# Mutating a minibinder against an Lrp/AsnC family regulator

The target is an Lrp/AsnC family transcriptional regulator from Bacillales: MEYQIDELDRGIIRMLSKDGRLPFSEIANALDVTEKTIRLRYKNLVQNKIIEVVGVVNPIALGLKAGAIIQIKTEQRMMAKVKEELSTLKEVRYITMTSGDYPLLIQINVRSQEDIRDCVLNLDRIEGITAINTIIQLENYKNTFEYL

The starting binder has 94 residues: SIEEELERIVDMIFDLQEELDRRRGEDAKNREITVTMSSEELFEEFARVLKREMFKRPGRRLRIKLRPPADGGNVELGERLANMIEEVNRELAQ

Computed backbone of the complex, before any changes:
Amino acid sequence: MEYQIDELDRGIIRMLSKDGRLPFSEIANALDVTEKTIRLRYKNLVQNKIIEVVGVVNPIALGLKAGAIIQIKTEQRMMAKVKEELSTLKEVRYITMTSGDYPLLIQINVRSQEDIRDCVLNLDRIEGITAINTIIQLENYKNTFEYL
Amino acid sequence: SIEEELERIVDMIFDLQEELDRRRGEDAKNREITVTMSSEELFEEFARVLKREMFKRPGRRLRIKLRPPADGGNVELGERLANMIEEVNRELAQ
């Protein structure tokens, strides 16, 4: 059974997507409900993993000046093992499944271009990988967490 | 500077391709390097830096491609990059 969100929940999500630090009282006033109602709805949204409020860090400020996106194809039987090995690598920021010829996509963030090369060469040795496409990104588009 | 950053990126691409090429006979794995961009201004600067660095490495054939942006943007840039790389590779092979 999917967790169902209603229009009040959507209002909360929209407001928090723009500013995750908004006090519940401000949200309650804007949506014409009680603060107690907002607190309960927020708690439910978080518990059901509908929303997560986090700080987003600029990687350059942390000295992570280089990055790449890497598409990976595996033997079908090796998918679970490869995903597990990728999960252990500190350089790997996220792992996702995609459609098409490359079912795995990862993003790495590292300190230098030499580190990108070294990371890719290490990934190349992982058993079960049958194709790797290293994508060098020269532009960074704005990421947004505003889905509504 | 953007030129210095692009030089470091291009140097890394050549080094990575060389190392992956050494591994080509070890297995049937497919190994590719692609680049993404949508800005014509960045393309012009990248292409200029790339061409200059290719001429510093005669005897090396570069095999990178431009990945189109997800929004279906400037597909023409990919064709222009591919044509430039092929032309330079051909010239350097002589």

The site combines a target helix (Gln113 to Arg125), a strand (Thr130 to Gln137) and the following loop, with Leu138 and Glu139. The binder's first helix lies against the target helix, its first strand pairs with the target strand, and its second helix meets Leu138. Below, residues numbered above 100 are the target's and the rest are the binder's.

All structures and outcomes here come from computation, with nothing measured.

## M12F+E26R+L42F

This variant is predicted to diminish binding relative to the start. Phe12, in the first helix, keeps methionine's contacts and adds Arg117 and Thr134. However, reversing the charge at 26 removes a salt bridge to Arg125, Phe42 loses leucine's hold on Leu138 and Glu139, and the binder shifts. The three effects cannot be separated.

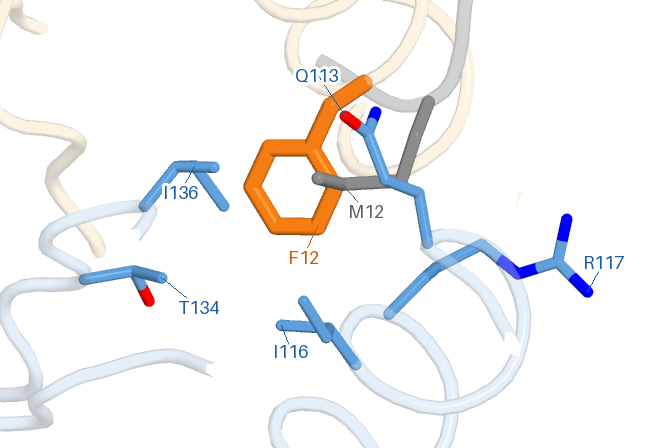
M12F near Gln113, Ile116, Arg117, Thr134 and Ile136, with the old side chain gray, the new one orange and target residues blue. Throughout, dashed lines are the polar contacts of just the one model drawn; a bond that most other predictions lack is treated as absent in the text.

## L42Y

Predicted affinity decreases sharply. Leu42 reaches from the second helix to Leu138 and Glu139, and with tyrosine there the complex cannot be modelled reliably. A rigid ring probably fits this spot poorly.

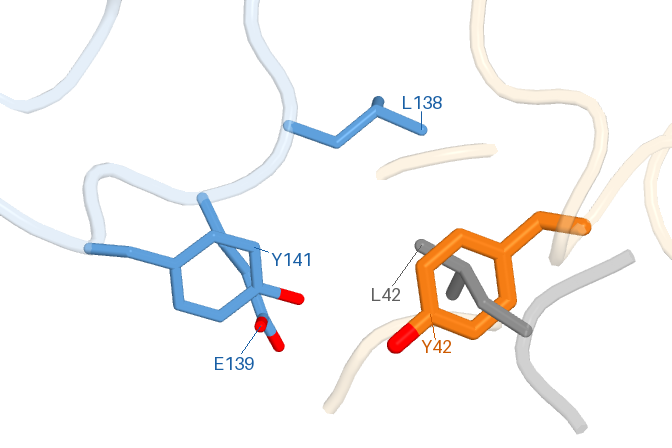
L42Y with target Leu138, Glu139 and Tyr141.

## V35L

V35L is predicted to be very harmful. Val35, in the pairing strand, touches Leu138, whereas the leucine variant finds no dependable binding position. Valine's compact, β-branched shape suits strands, and leucine may fit less well despite being similarly hydrophobic.

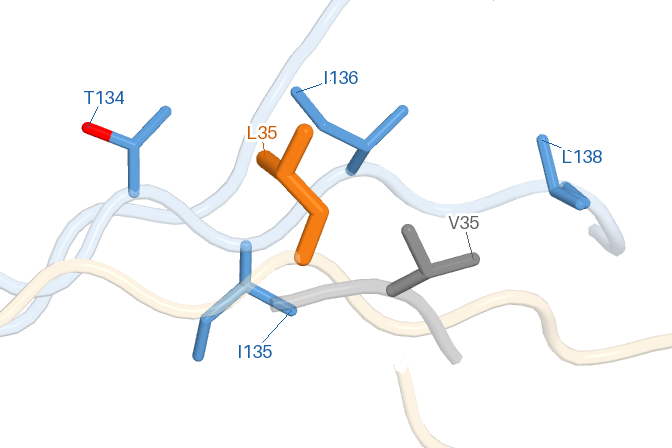
V35L laid onto the earlier pose, with target Thr134, Ile135, Ile136 and Leu138.

## L6M+E32L+T36F

Together these are predicted to be harmless, without gain, so the start remains the best design so far. Met6 only grazes Leu138, as leucine did. Strand residues Leu32 and Phe36 retain their backbone hydrogen bonds, while 36 trades contact with Ile135 for Gln137. Preserved pairing may explain the tolerance.

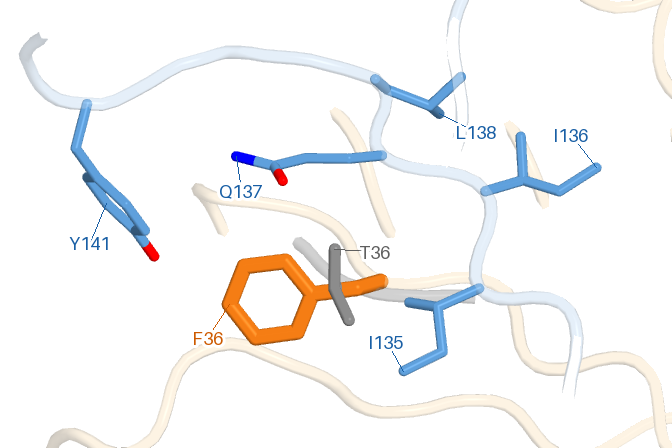
T36F with target Ile135, Ile136, Gln137, Leu138 and Tyr141.

## E19K+N30Y+P69K

The modelled interface deteriorates badly, leaving no trustworthy placement. Originally, Glu19 touches Leu121, Asn30 pairs with Thr130 and Ile132, and Pro69 sits in a loop without stable target contact. Lys19 could be repelled by the target helix's arginines, but any of the mutations might be responsible.

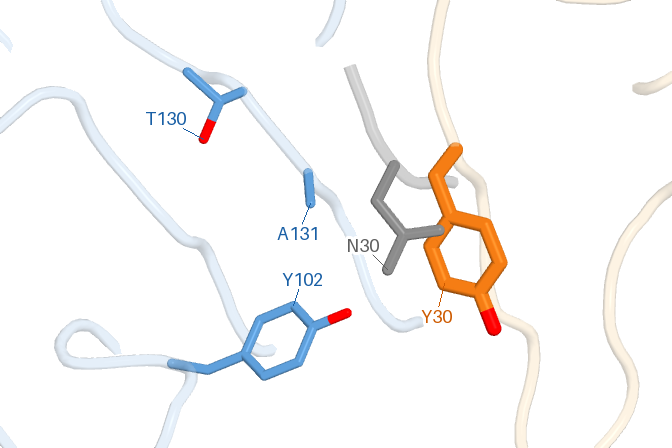
N30Y with target Tyr102, Thr130 and Ala131.

## N30E

Predicted affinity increases, making this the best design so far and the base for what follows. At the start of the binder's strand, Glu30 keeps asparagine's backbone bonds to Thr130 and Ile132 and its contact with Ala131. Elsewhere, Ile9 gains Tyr141, and Thr34 takes over Ile135 from Thr36. These small rearrangements do not clearly explain the gain.

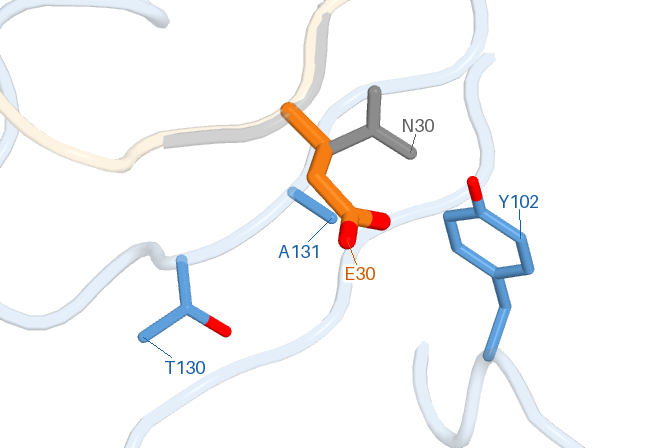
N30E with target Tyr102, Thr130 and Ala131.

## E32L+T34V+V35I

Compared with the N30E design, this variant is predicted to be harmful. Leu32 and Ile35 retain their predecessors' contacts. Val34 keeps the strand pairing but loses threonine's hydrogen bond to Asn133 and its contact with Ile135. The missing hydroxyl is a plausible cause, although it is not tested alone.

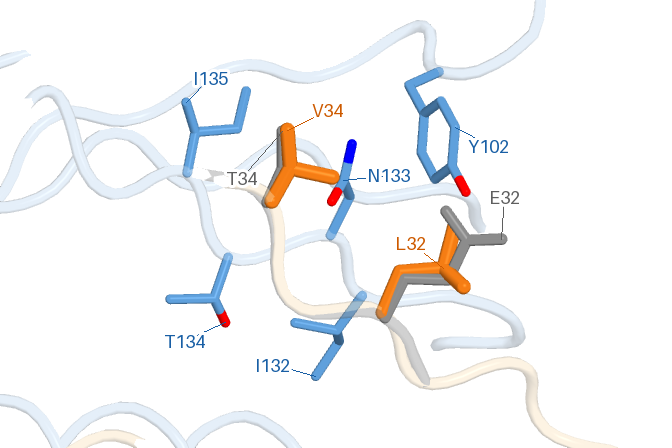
E32L and T34V with target Tyr102, Ile132, Asn133, Thr134 and Ile135.

## L6I+E30V+R67G

Predicted affinity drops steeply. Ile6, in the first helix, and Gly67, in the second strand, give up only faint contacts. Val30 loses the backbone pairing with Thr130 and Ile132, instead bonding to Asp124 and leaning against Ile132. This end of the shared sheet seems to come undone, though valine may not be solely responsible.

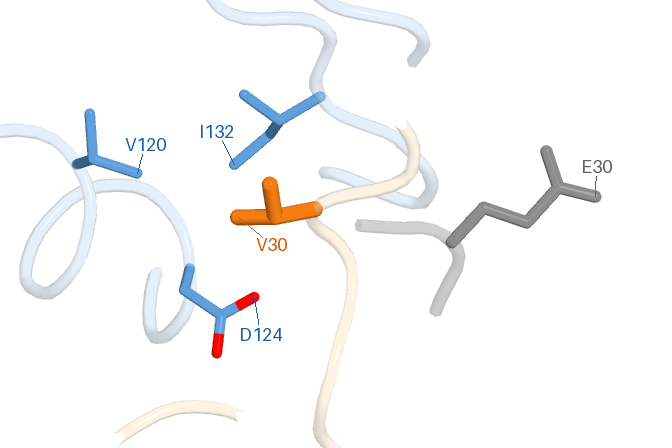
E30V with target Val120, Asp124 and Ile132, the old binder laid onto the new pose.

## S38N

The modelled interface is about as good as before, and the mutation is not kept. In the loop after the binder's strand, Ser38 touches Glu139, whereas asparagine hydrogen-bonds to the backbone of Asn140. One small polar residue apparently substitutes for another here.

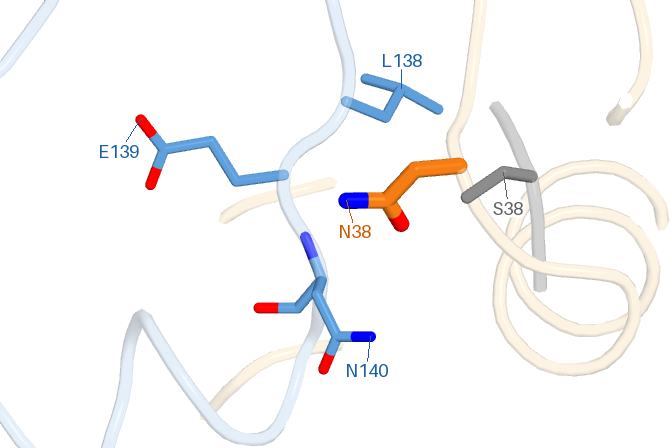
S38N with target Leu138, Glu139 and Asn140.

## R23K+K29A+L42M

This combination is predicted to diminish binding severely, and no reliable complex emerges. Arg23, in the first helix, had formed a salt bridge with Asp124 and a hydrogen bond to the Leu121 backbone, which lysine may struggle to make together. Alanine removes the long side chain of loop residue Lys29, which lay against Ile129 and Thr130. Met42 also alters a Leu138 contact, so the cause is uncertain.

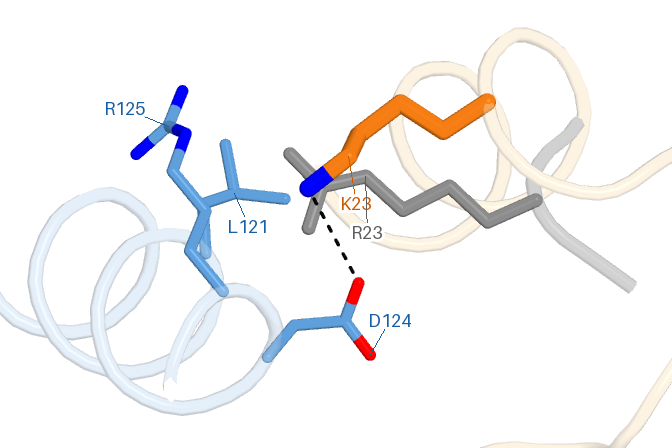
R23K with target Leu121, Asp124 and Arg125.

## R8Q+R23M+T34V

These mutations are predicted to be strongly harmful. Position 8 merely brushes Gln113 either way. Met23 still touches Leu121 but loses arginine's hydrogen bond and salt bridge, and Val34 again loses Asn133 and Ile135. Leu16 and Leu20 also leave Leu121. Lys29 picks up a salt bridge to Asp124, apparently too little to compensate.

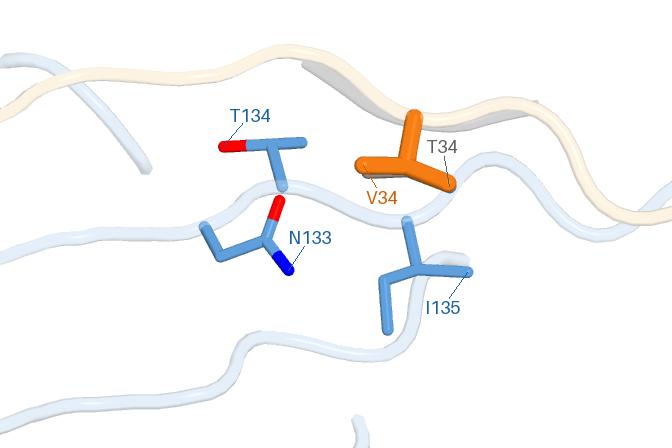
T34V with target Asn133, Thr134 and Ile135.

## I2L+L42M+R67E

Predicted affinity holds steady, so none of these is carried forward. Leu2 gives up faint contacts at the helix tip, while Glu67 gains a hydrogen bond to Asn133 and firmer contact with Ile135. Flexible Met42 preserves contact with both Leu138 and Glu139, which points toward R23K or K29A as the problem in the earlier L42M variant.

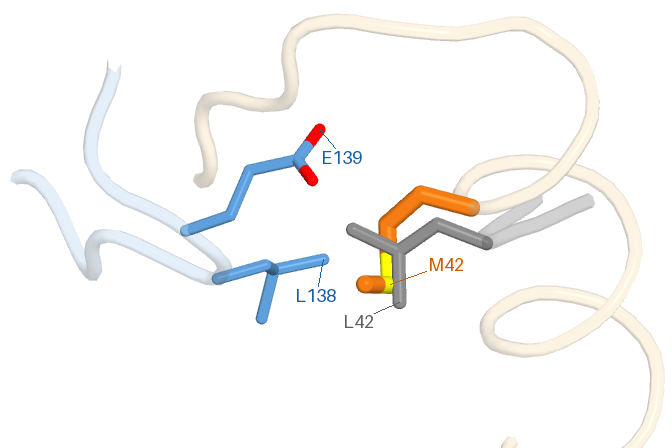
L42M with target Leu138 and Glu139.

## I2L+I33Q+S39A

The modelled interface deteriorates greatly, with no convincing binding arrangement. All three original residues touch the target only lightly, so contacts offer little explanation. I2L has just been tolerated, leaving strand residue 33 and loop residue 39 as suspects. Polar Gln33 might unsettle the binder's own hydrophobic packing.

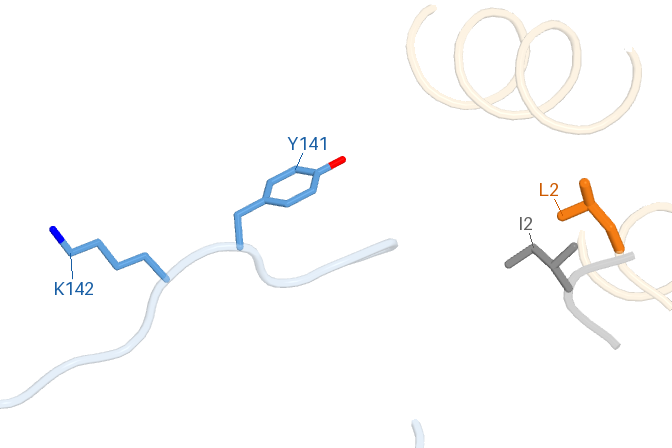
I2L with target Tyr141 and Lys142.

## E26W

E26W is predicted to be harmless but no better, and is not retained. Tryptophan, at the end of the first helix, gives up the salt bridge to Arg125 and forms no lasting contact. That charge pair therefore looks dispensable.

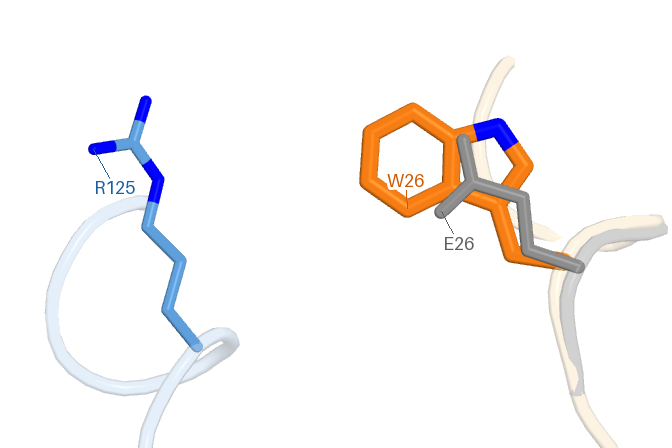
E26W with target Arg125.

## L42F

Predicted affinity decreases heavily. Phe42 still reaches Leu138 but loses Glu139. The first helix is affected too, with Ile9 exchanging Leu138 and Tyr141 for Ile136, and Met12 leaving Ile116. Together with L42Y, this suggests that a ring here disturbs the surrounding fit.

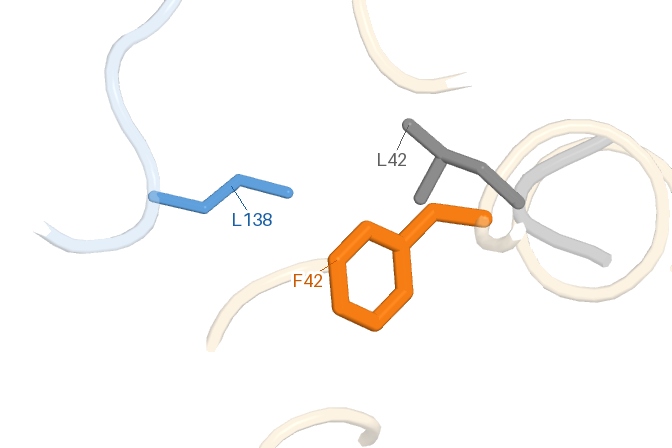
L42F with target Leu138, the old binder laid onto the new pose.

## R22K+M37S+F55Y

This variant is predicted to boost binding and becomes the best design so far. Helix positions 22 and 55 have no consistent target contact before or after. At the strand's end, Ser37 keeps methionine's contact with Leu138 and adds a hydrogen bond to Glu139. A hydroxyl suits that acidic neighbor and may explain the gain, but M37S is never tested alone.

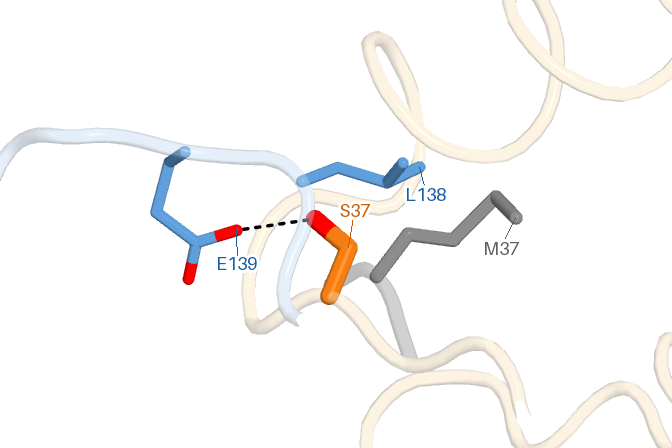
M37S with target Leu138 and Glu139.

## The final design and what the target wants

The overall best carries R22K+N30E+M37S+F55Y. Its interface is confidently modelled, and its predicted binding is far better than the start's.

Final sequence: SIEEELERIVDMIFDLQEELDKRRGEDAKEREITVTSSSEELFEEFARVLKREMYKRPGRRLRIKLRPPADGGNVELGERLANMIEEVNRELAQ

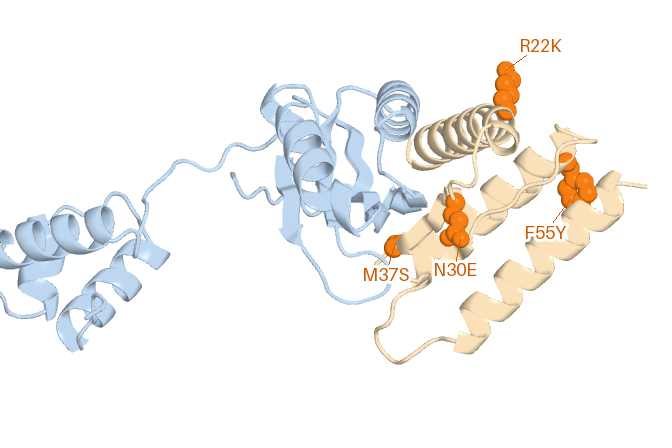
The final complex, with the target pale blue, the binder pale orange and the mutated side chains as orange spheres.

The predictions favor a binder strand that pairs with the target's Thr130 to Leu138 through positions 30, 32, 34 and 36. Glutamate is preferred at 30, and threonine at 34, where it can bond to Asn133. Positions 32 and 36 appear more forgiving.

Along the first helix, the best model uses hydrophobic Ile9, Met12, Ile13, Leu16 and Leu20 to cover the target helix and Ile136. Arg23 and Arg31 supply positive charge for Asp124, and Lys29 lies against Ile129 and Thr130.

Around Leu138, the predictions favor Val35, Phe46 and leucine or perhaps methionine at 42, with small polar residues at 37 and 38 facing Glu139. The clearest things to avoid are aromatic rings at 42 and leucine at 35. Replacing Arg23 or Thr34, or putting valine or tyrosine at 30, also looks risky, though that evidence comes only from combined mutations.